A phenylalanine on one of the target's strands anchored this site, forming a hydrophobic patch with a nearby isoleucine, while acidic residues lay off to the side. The target was the molybdopterin synthase sulfur carrier subunit from Agaricomycetes, and the binder was an antibody Fv. All structures and binding changes described here were predicted by computation, not observed in an experiment.

The target sequence: MSTSAPPEITVLYFAAASTATGLTVERVPLPSGEPLPLTSLADLLVSRHPKTNLDKVLLSSQWSVDADMVDEPEKVVLKGGEEVAVICPVSGG

The starting Fv: VH: QVQLVQSGAEVKKPGASVKVSCKAFGYTFLENLIHWVRQAPGQGLEWVGWIFPGDGATRYAQKFQGRVTMTRDTSISTAYMELSRLRSDDTAVYYCARDSLFKLLQVPSWGQGTMVTVSS VL: DIQMTQSPSSVSASVGDRVTIACQASQYIRRLLNWYQQRPGKAPQLLIYKASNLESGVPSRFSGSGSGTDFTLTINSLQPEDFATYYCQQFALTATTFGGGTKLEIK

Here is the predicted structure of the unmutated complex.
């Protein structure tokens, strides 16, 4: 059994996602150290913030991975070291 | 068409604070990060931090934690960087630069720079 | 923090020459590295993002390569406007670091 830290990603929360989590940034270990499909990330983040409306916020949000907006989340697998931004609608000028 | 216009040069004494402004034109202010980068005379570039005007979120380089505050006024599309407890090695040109969340760190637009001189 | 080491610190070259500038990260950064050009008295301008992608409007004589810790900016067939200082930048939204710069001077 390894005692080393699992690979992790960095999640950045903006706007409603930041309000929901109370965080601007979170380091998120990948479960079992295995690569994580981006389509599974929403459930993982919600499980880390169970008393929030994050699930509703993520339904209206887009992902950015390593500075690129993701058009097809089903084609993205996170391996560790990525920066993932939760991009929510913003308002105001 | 995209333009970032910074406030004028400042001369400060050690221990004082300075607040530099950066007014944005020609793009959606709320959807783009503003980075602050400084350059001491004859030296290289040093990242200070960024602000996201959409929600006011910030990140600061560890070297500046506790001395820098970045803010914005969305009604006039203006970002600010305030650096406190100034010392002579804070003498530098301070640049603001635009960065899109959709193409992060693809920063085609920089302000003209603001010279801040700290001397006794 | 990640340290970025550029080499050489300066280089003299002639119009038409091929120049290569190196940048080394203190730890693995995948391909999260940008290159900037700064002409005297001007703000920096982005040339290359994510190691090898040309920013819009940048001439094709510029190219970037590398992954992991070792990265290279190459300028083919130097033009008079290419005499400037070049910076690499490791980027992450949580922190970013510039290299020390390479000054490219006309011979």
């Amino acid at each position: 059994m390894s005692t080393s830290a699992p690979p992790e990603i960095t999640v950045l929360y903006f706007a409603a996602a930041s309000t929901a989590t109370g965080l601007t940034v979170e380091r998120v270990p990948l479960p079992s150290g295995e690569p994580l499909p981006l389509t599974s990330l929403a459930d993982l983040l919600v499980s880390r913030h169970p008393k929030t409306n994050l699930d509703k916020v993520l339904l209206s949000s887009q992902w950015s991975v390593d500075a690129d907006m993701v058009d097809e989340p089903e084609k993205v697998v996170l391996k560790g070291g990525e920066e993932v931004a939760v991009i929510c609608p913003v308002s105001g000028g | 068409q995209v333009q970032l216009v910074q406030s004028g040069a400042e001369v400060k004494k050690p221990g004082a604070s300075v607040k530099v402004s950066c007014k944005a034109f020609g793009y959606t202010f709320l959807e783009n990060l503003i980075h602050w980068v400084r350059q001491a005379p004859g030296q290289g570039l040093e990242w200070v931090g960024w602000i996201f005007p959409g929600d006011g979120a910030t990140r600061y380089a560890q070297k500046f934690q506790g001395r820098v505050t970045m803010t914005r006024d969305t009604s006039i599309s203006t970002a600010y960087m305030e650096l406190s407890r100034l010392r002579s090695d804070d003498t530098a040109v301070y640049y603001c630069a635009r960065d899109s969340l959709f193409k992060l760190l693809q920063v085609p637009s920089w302000g003209q720079g603001t010279m801040v001189t700290v001397s006794s | 923090d990640i340290q970025m080491t550029q080499s050489p610190s300066s280089v003299s070259a002639s119009v038409g020459d091929r120049v290569t500038i190196a940048c080394q990260a203190s730890q693995y950064i995948r391909r999260l590295l940008n290159w900037y050009q700064q002409r005297p008295g001007k703000a920096p301008q982005l040339l290359i993002y994510k190691a090898s992608n040309l920013e819009s409007g940048v001439p094709s004589r510029f190219s970037g390569s590398g992954s992991g810790t070792d990265f290279t900016l190459t300028i083919n067939s130097l033009q008079p406007e290419d005499f400037a200082t070049y910076y690499c930048q490791q980027f992450a939204l949580t922190a970013t670091t510039f290299g020390g710069g390479t000054k490219l001077e006309i011979k």

Numbering is sequential along each chain. Binder residues are marked heavy or light, and the others belong to the target. At the start, heavy W50, F52 and L101 gathered around the target's F14, while the light chain met D66, D68 and E83. Each variant was made from the best design so far, the parent.

The first edit was light A92S, in CDR-L3, where alanine only grazed E83. With serine in place, the binder was predicted to outperform the parent, and the edit was kept. The hydroxyl formed a hydrogen bond to E83, probably helping because it gave the carboxylate a donor with little added bulk.

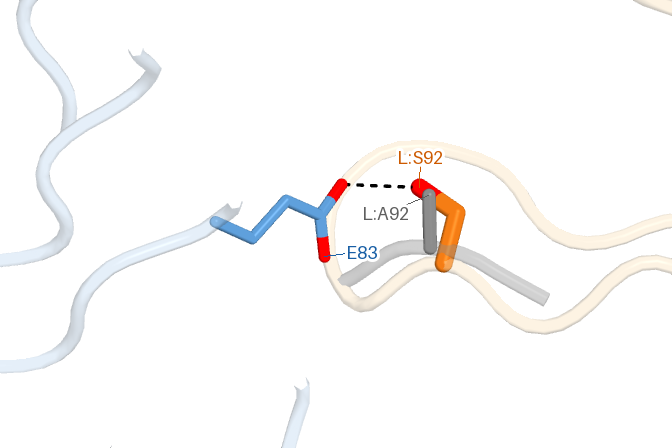
Light A92S beside E83, with the old side chain in gray, the new one in orange and the target in blue. Only one of the repeated predictions is pictured each time, with dashes for its possible hydrogen bonds; the text counts only contacts that most of the models share.

Light L32Y replaced a CDR-L1 leucine that rested against D66. The modelled interaction lost strength against the parent, so leucine stayed. Tyrosine still lay against D66, and heavy L105 picked up contact with A67. These contacts did not explain the loss, though the rigid ring may have fitted this acidic loop less comfortably.

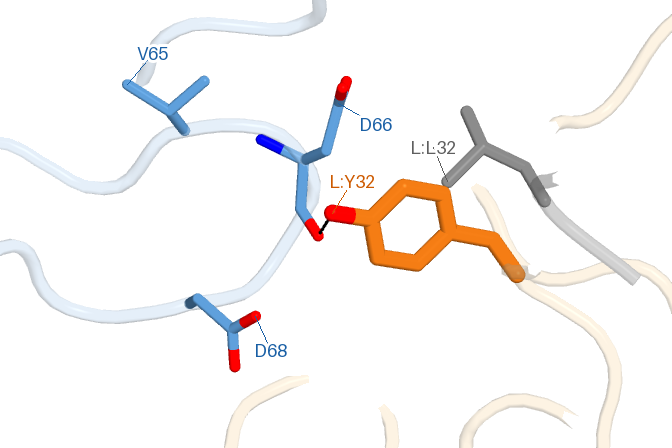
Light L32Y near V65, D66 and D68.

Light S92N changed the serine that was hydrogen-bonded to E83. Honestly, this one looked like a step backward in the prediction, and serine was retained. Asparagine touched E83 without forming the bond, although light K50 gained contact with D68. Of the residues tried here, apparently only serine put a donor at a suitable distance and angle.

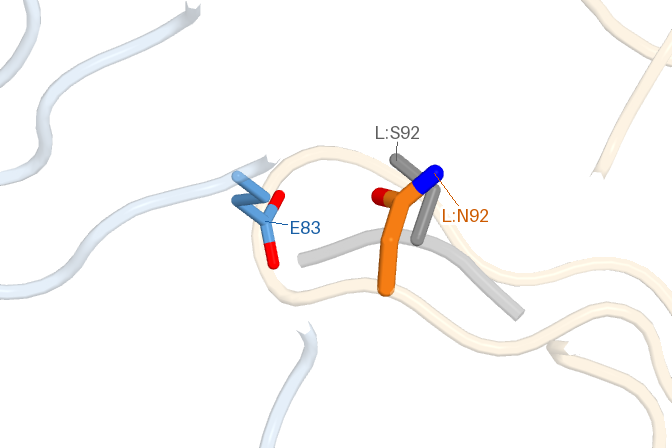
Light S92N beside E83.

Heavy A57G removed a CDR-H2 methyl group that brushed F14. The calculations indicated that the edit favored complex formation, and it was carried forward. Glycine made no lasting target contact, while light T94 came against V25. The benefit was presumably indirect, with glycine's backbone freedom perhaps letting the loop settle around F14.

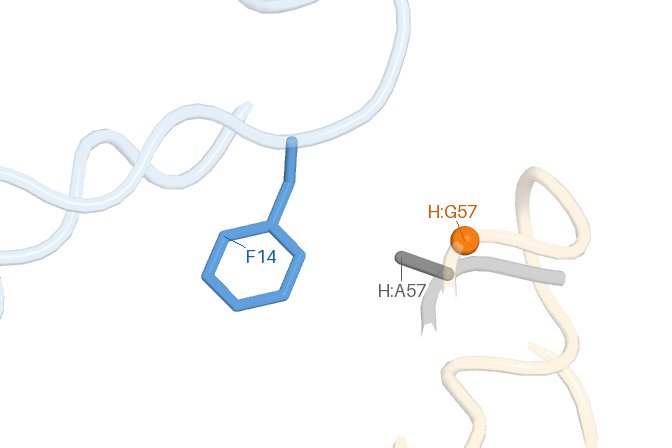
Heavy A57G near F14.

Heavy L30P altered a CDR-H1 leucine that by then only skimmed V90. The predicted hold on the target was neither tighter nor looser, and the parent stood. Proline made glancing contact with S91 and G92 in the target's tail, suggesting a peripheral position where neither side chain contributed much.

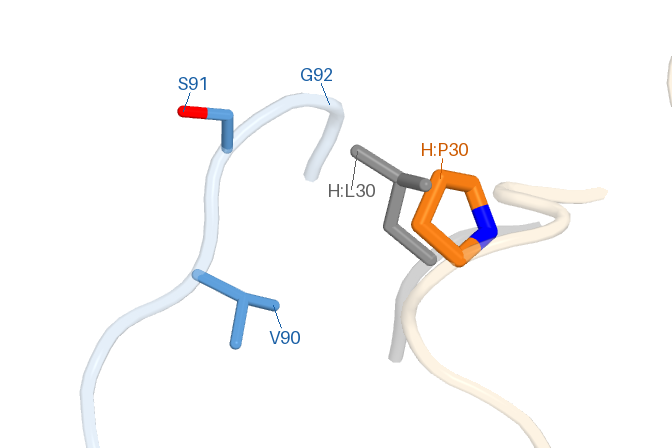
Heavy L30P with V90, S91 and G92.

Heavy F102Y added a hydroxyl to a CDR-H3 ring lying against M69 and I87. With tyrosine there, the binder matched the parent in the model, and the edit was not taken up. The ring kept I87 but no longer pressed on M69, and its hydroxyl found no hydrogen-bond partner on the target, which may be why it added nothing.

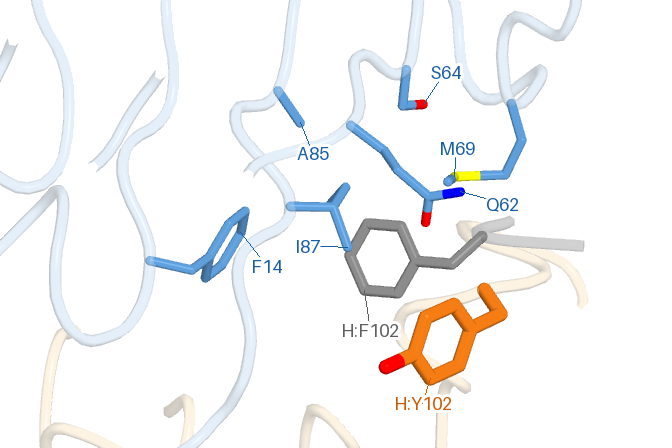
Heavy F102Y among F14, Q62, M69 and I87.

Heavy F52L replaced a CDR-H2 phenylalanine that leaned on F14. The computed interaction was weaker than the parent's, so phenylalanine remained. Leucine still reached F14, but light T94 lost V25. An aromatic ring probably offered F14 a broader, better-matched surface than a branched aliphatic group could.

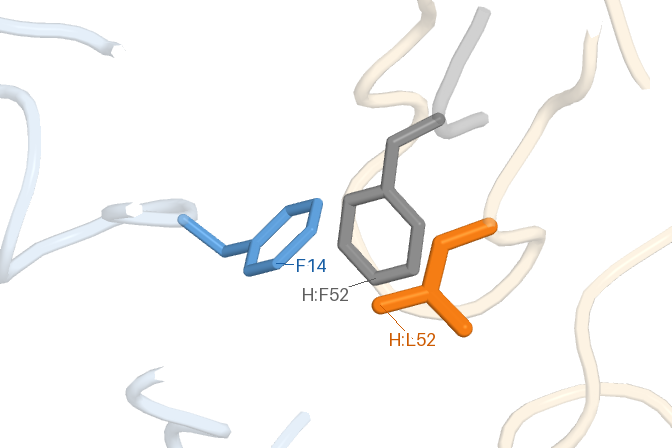
Heavy F52L against F14.

Heavy L101W enlarged a CDR-H3 leucine that, in this parent's model, lightly touched S64 and M69. The prediction made it look like a setback, and it was dropped. Tryptophan merely grazed S64 and A67, although heavy L104 gained contact with D68. The indole seemed to add bulk without finding anywhere to bury it.

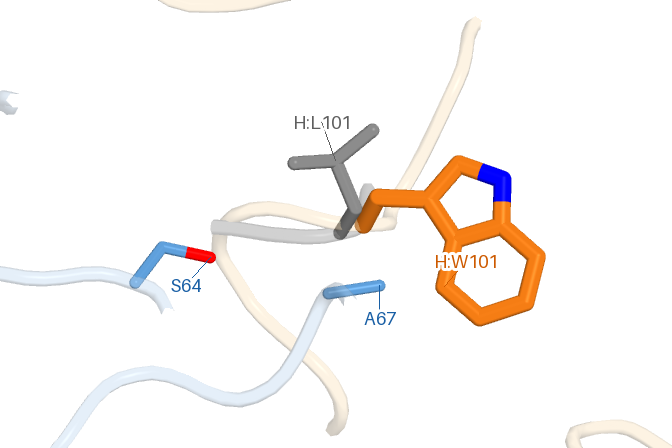
Heavy L101W near S64 and A67.

Light R30H changed a CDR-L1 arginine that formed a salt bridge with D66, hydrogen-bonded to the G81 backbone and lay along G81 and E82. The model classed it as affinity-reducing, and arginine stayed. Histidine made no stable target contact. Light K50 gained contact with A67, including a hydrogen bond to its backbone, while light T94 left V25. Shorter and mostly uncharged, histidine probably could not replace arginine's reach toward the acidic surface.

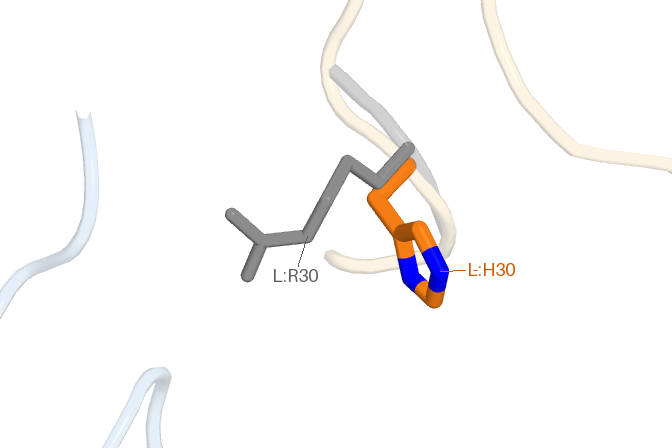
Light R30H, with the old binder laid onto the new pose and no target residue near enough to draw.

Heavy F102R put arginine in place of the ring contacting M69 and I87. By the calculations this favored complex formation, and the variant became the parent. Arginine preserved those contacts, reached V90, and hydrogen-bonded to Q62 and the C88 backbone. Elsewhere, heavy W50 gained T24, and light K50 lost its bond to the D66 backbone. Arginine's aliphatic stem plausibly covered the hydrophobic surface while its tip reached polar groups at the edge.

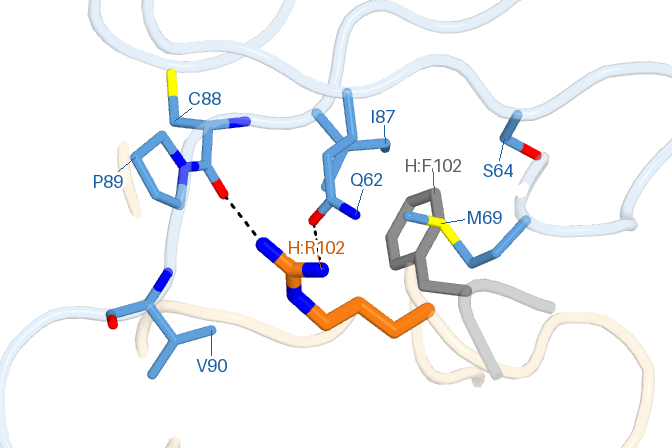
Heavy F102R among Q62, M69, I87, C88 and V90.

Heavy L101W was then made in this new parent, where the leucine sat against F14 and I87. With tryptophan in place, the binder was predicted to underperform the parent by a wide margin, and the edit was discarded. The indole touched the same residues, but the pose shifted: heavy R102 lost V90 and its bond to C88, and heavy W50 lost T24. Accommodating the large ring apparently disrupted the surrounding interface.

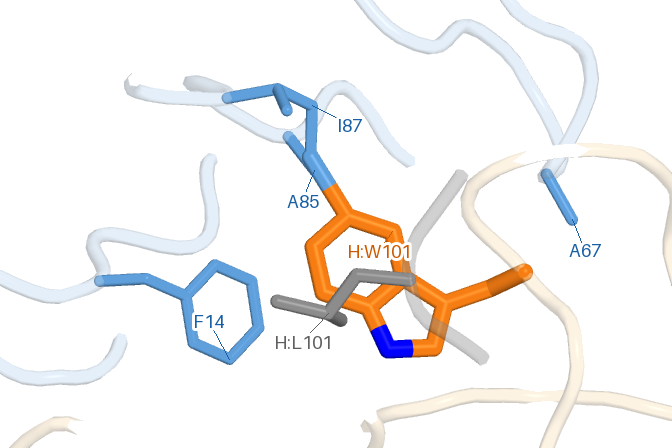
Heavy L101W with F14, A67, A85 and I87.

Heavy L105G removed a CDR-H3 side chain that rested on A67. The modelled interaction gained strength over the parent, and glycine was kept. It had no persistent target contact, light T94 lost V25, and heavy R59 came near the like-charged R27. None of that accounted for a gain, though the loop may have been relieved of crowding or strain.

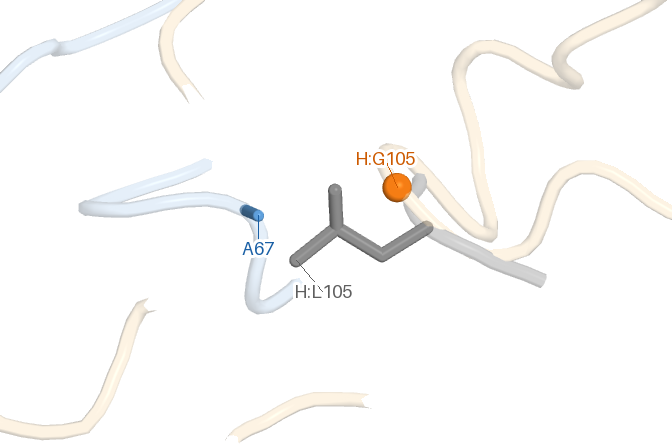
Heavy L105G near A67.

Heavy L101K put a charge where leucine met F14 and I87. It was classed as strongly affinity-reducing in the prediction and was set aside. Lysine only brushed M69. Heavy R102 lost its bond to Q62, heavy L104 its packing against A67, and heavy W50 its contact with T24. New hydrogen bonds to the backbone of D66, A67 and M69 did not compensate. The hydrophobic patch was probably a poor home for an ammonium group, which is costly to strip of water.

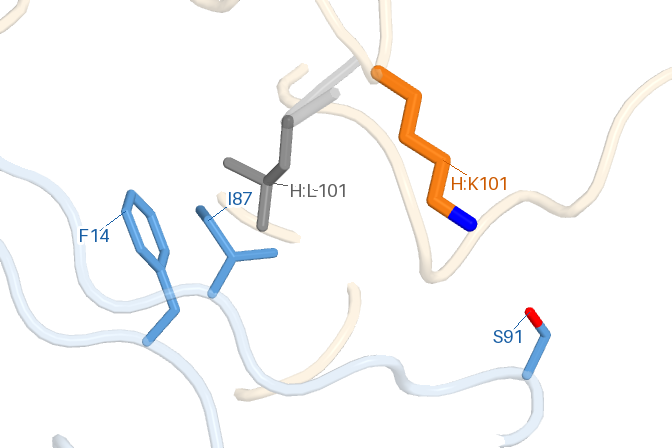
Heavy L101K with F14, I87 and S91.

Heavy L101Y offered a phenol ring to the leucine's partners, F14 and I87. The predicted hold was looser, so the parent was unchanged. Tyrosine kept both, added V90 and hydrogen-bonded to the C88 backbone, and light T94 regained V25. However, heavy L33 lost contact with F14, suggesting that the ring disturbed packing that mattered more than its additions.

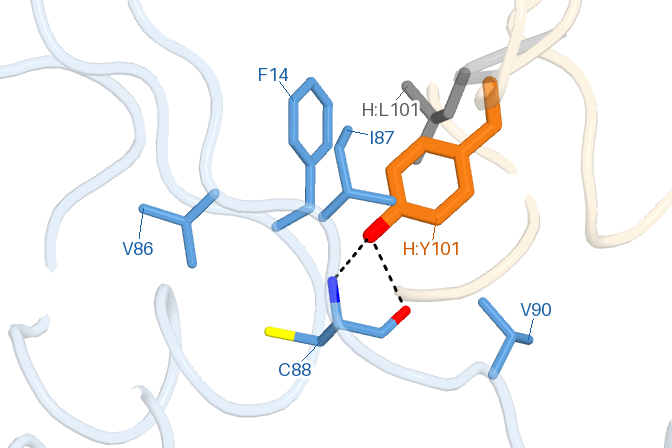
Heavy L101Y among F14, I87, C88 and V90.

Heavy R102Y replaced the arginine, which in this parent bonded to Q62 and lay against M69. With tyrosine in place, the binder was computed to match the parent, and arginine stayed. The ring contacted M69 and I87 without the Q62 bond, and heavy R59 was no longer close to R27, so losses and gains may have cancelled. Since tyrosine had also tied with phenylalanine earlier, arginine's advantage seemed to depend on its surroundings.

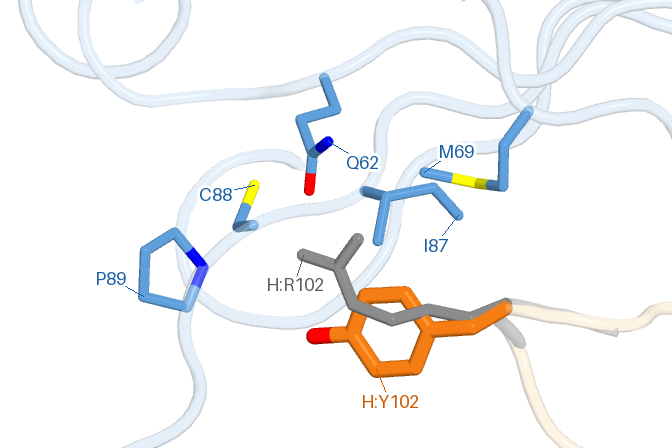
Heavy R102Y with Q62, M69 and I87.

Heavy L101I moved the branch point of the side chain touching F14 and I87. Frankly, the prediction looked like a wash, and leucine was retained. Isoleucine held the same contacts, consistent with a position that cared more about size and hydrophobicity than exact branching.

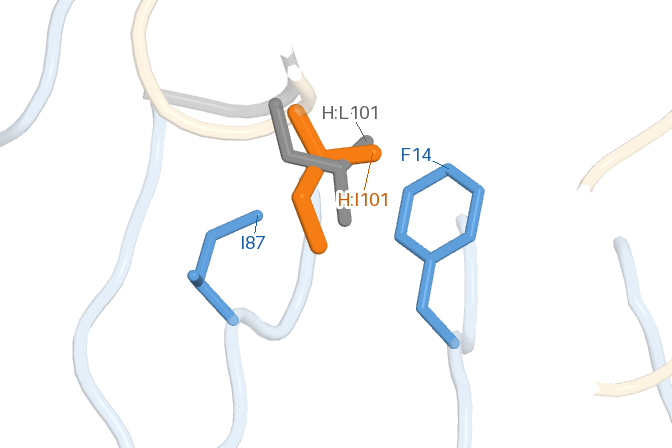
Heavy L101I against F14 and I87.

Heavy E31L exchanged a CDR-H1 glutamate that just reached V90. The calculations indicated that it was neutral toward complex formation, and it was not adopted. Leucine only skimmed C88, so this position was probably too loosely engaged for the change in chemistry to matter.

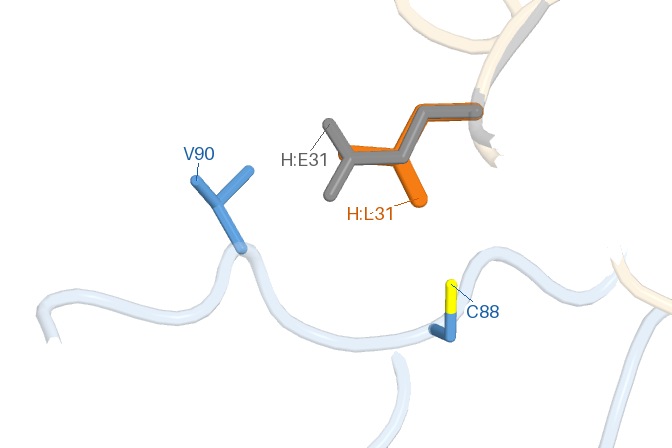
Heavy E31L near C88 and V90.

The best design overall combined light A92S with heavy A57G, F102R and L105G. It was predicted to bind far better than the start, with a confidently modelled interface.

Its sequence: VH: QVQLVQSGAEVKKPGASVKVSCKAFGYTFLENLIHWVRQAPGQGLEWVGWIFPGDGGTRYAQKFQGRVTMTRDTSISTAYMELSRLRSDDTAVYYCARDSLRKLGQVPSWGQGTMVTVSS VL: DIQMTQSPSSVSASVGDRVTIACQASQYIRRLLNWYQQRPGKAPQLLIYKASNLESGVPSRFSGSGSGTDFTLTINSLQPEDFATYYCQQFSLTATTFGGGTKLEIK

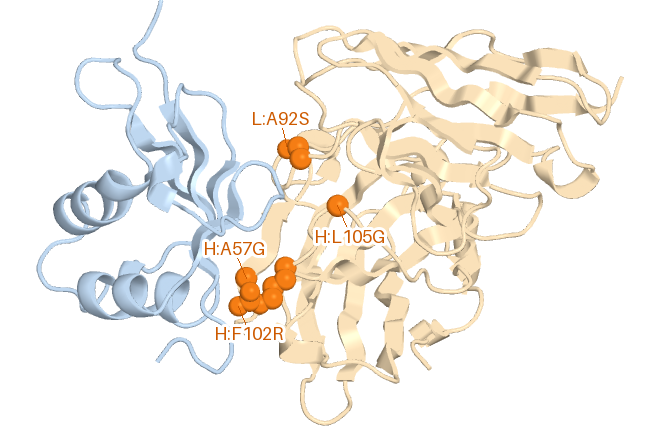
The final complex, with the target in pale blue, the binder in pale orange and the side chains that differ from the start as orange spheres.

The predictions favored a close hydrophobic fit around F14, supplied by heavy L33, W50, F52 and L101. Heavy 52 preferred its aromatic ring, whereas heavy 101, facing F14 and I87, wanted leucine or isoleucine. Heavy 102 suited a side chain that could cover M69, with arginine also reaching Q62 and tyrosine doing as well in the final background. Glycine was preferred at heavy 57 and 105, probably for indirect reasons.

On the acidic side, the favored design paired light R30 with D66 and light K50 with D68, and placed a small hydrogen-bond donor at light 92 for E83. The changes to avoid, by these predictions, were aromatic bulk or lysine at heavy 101, leucine at heavy 52, histidine at light 30, tyrosine at light 32 and asparagine at light 92.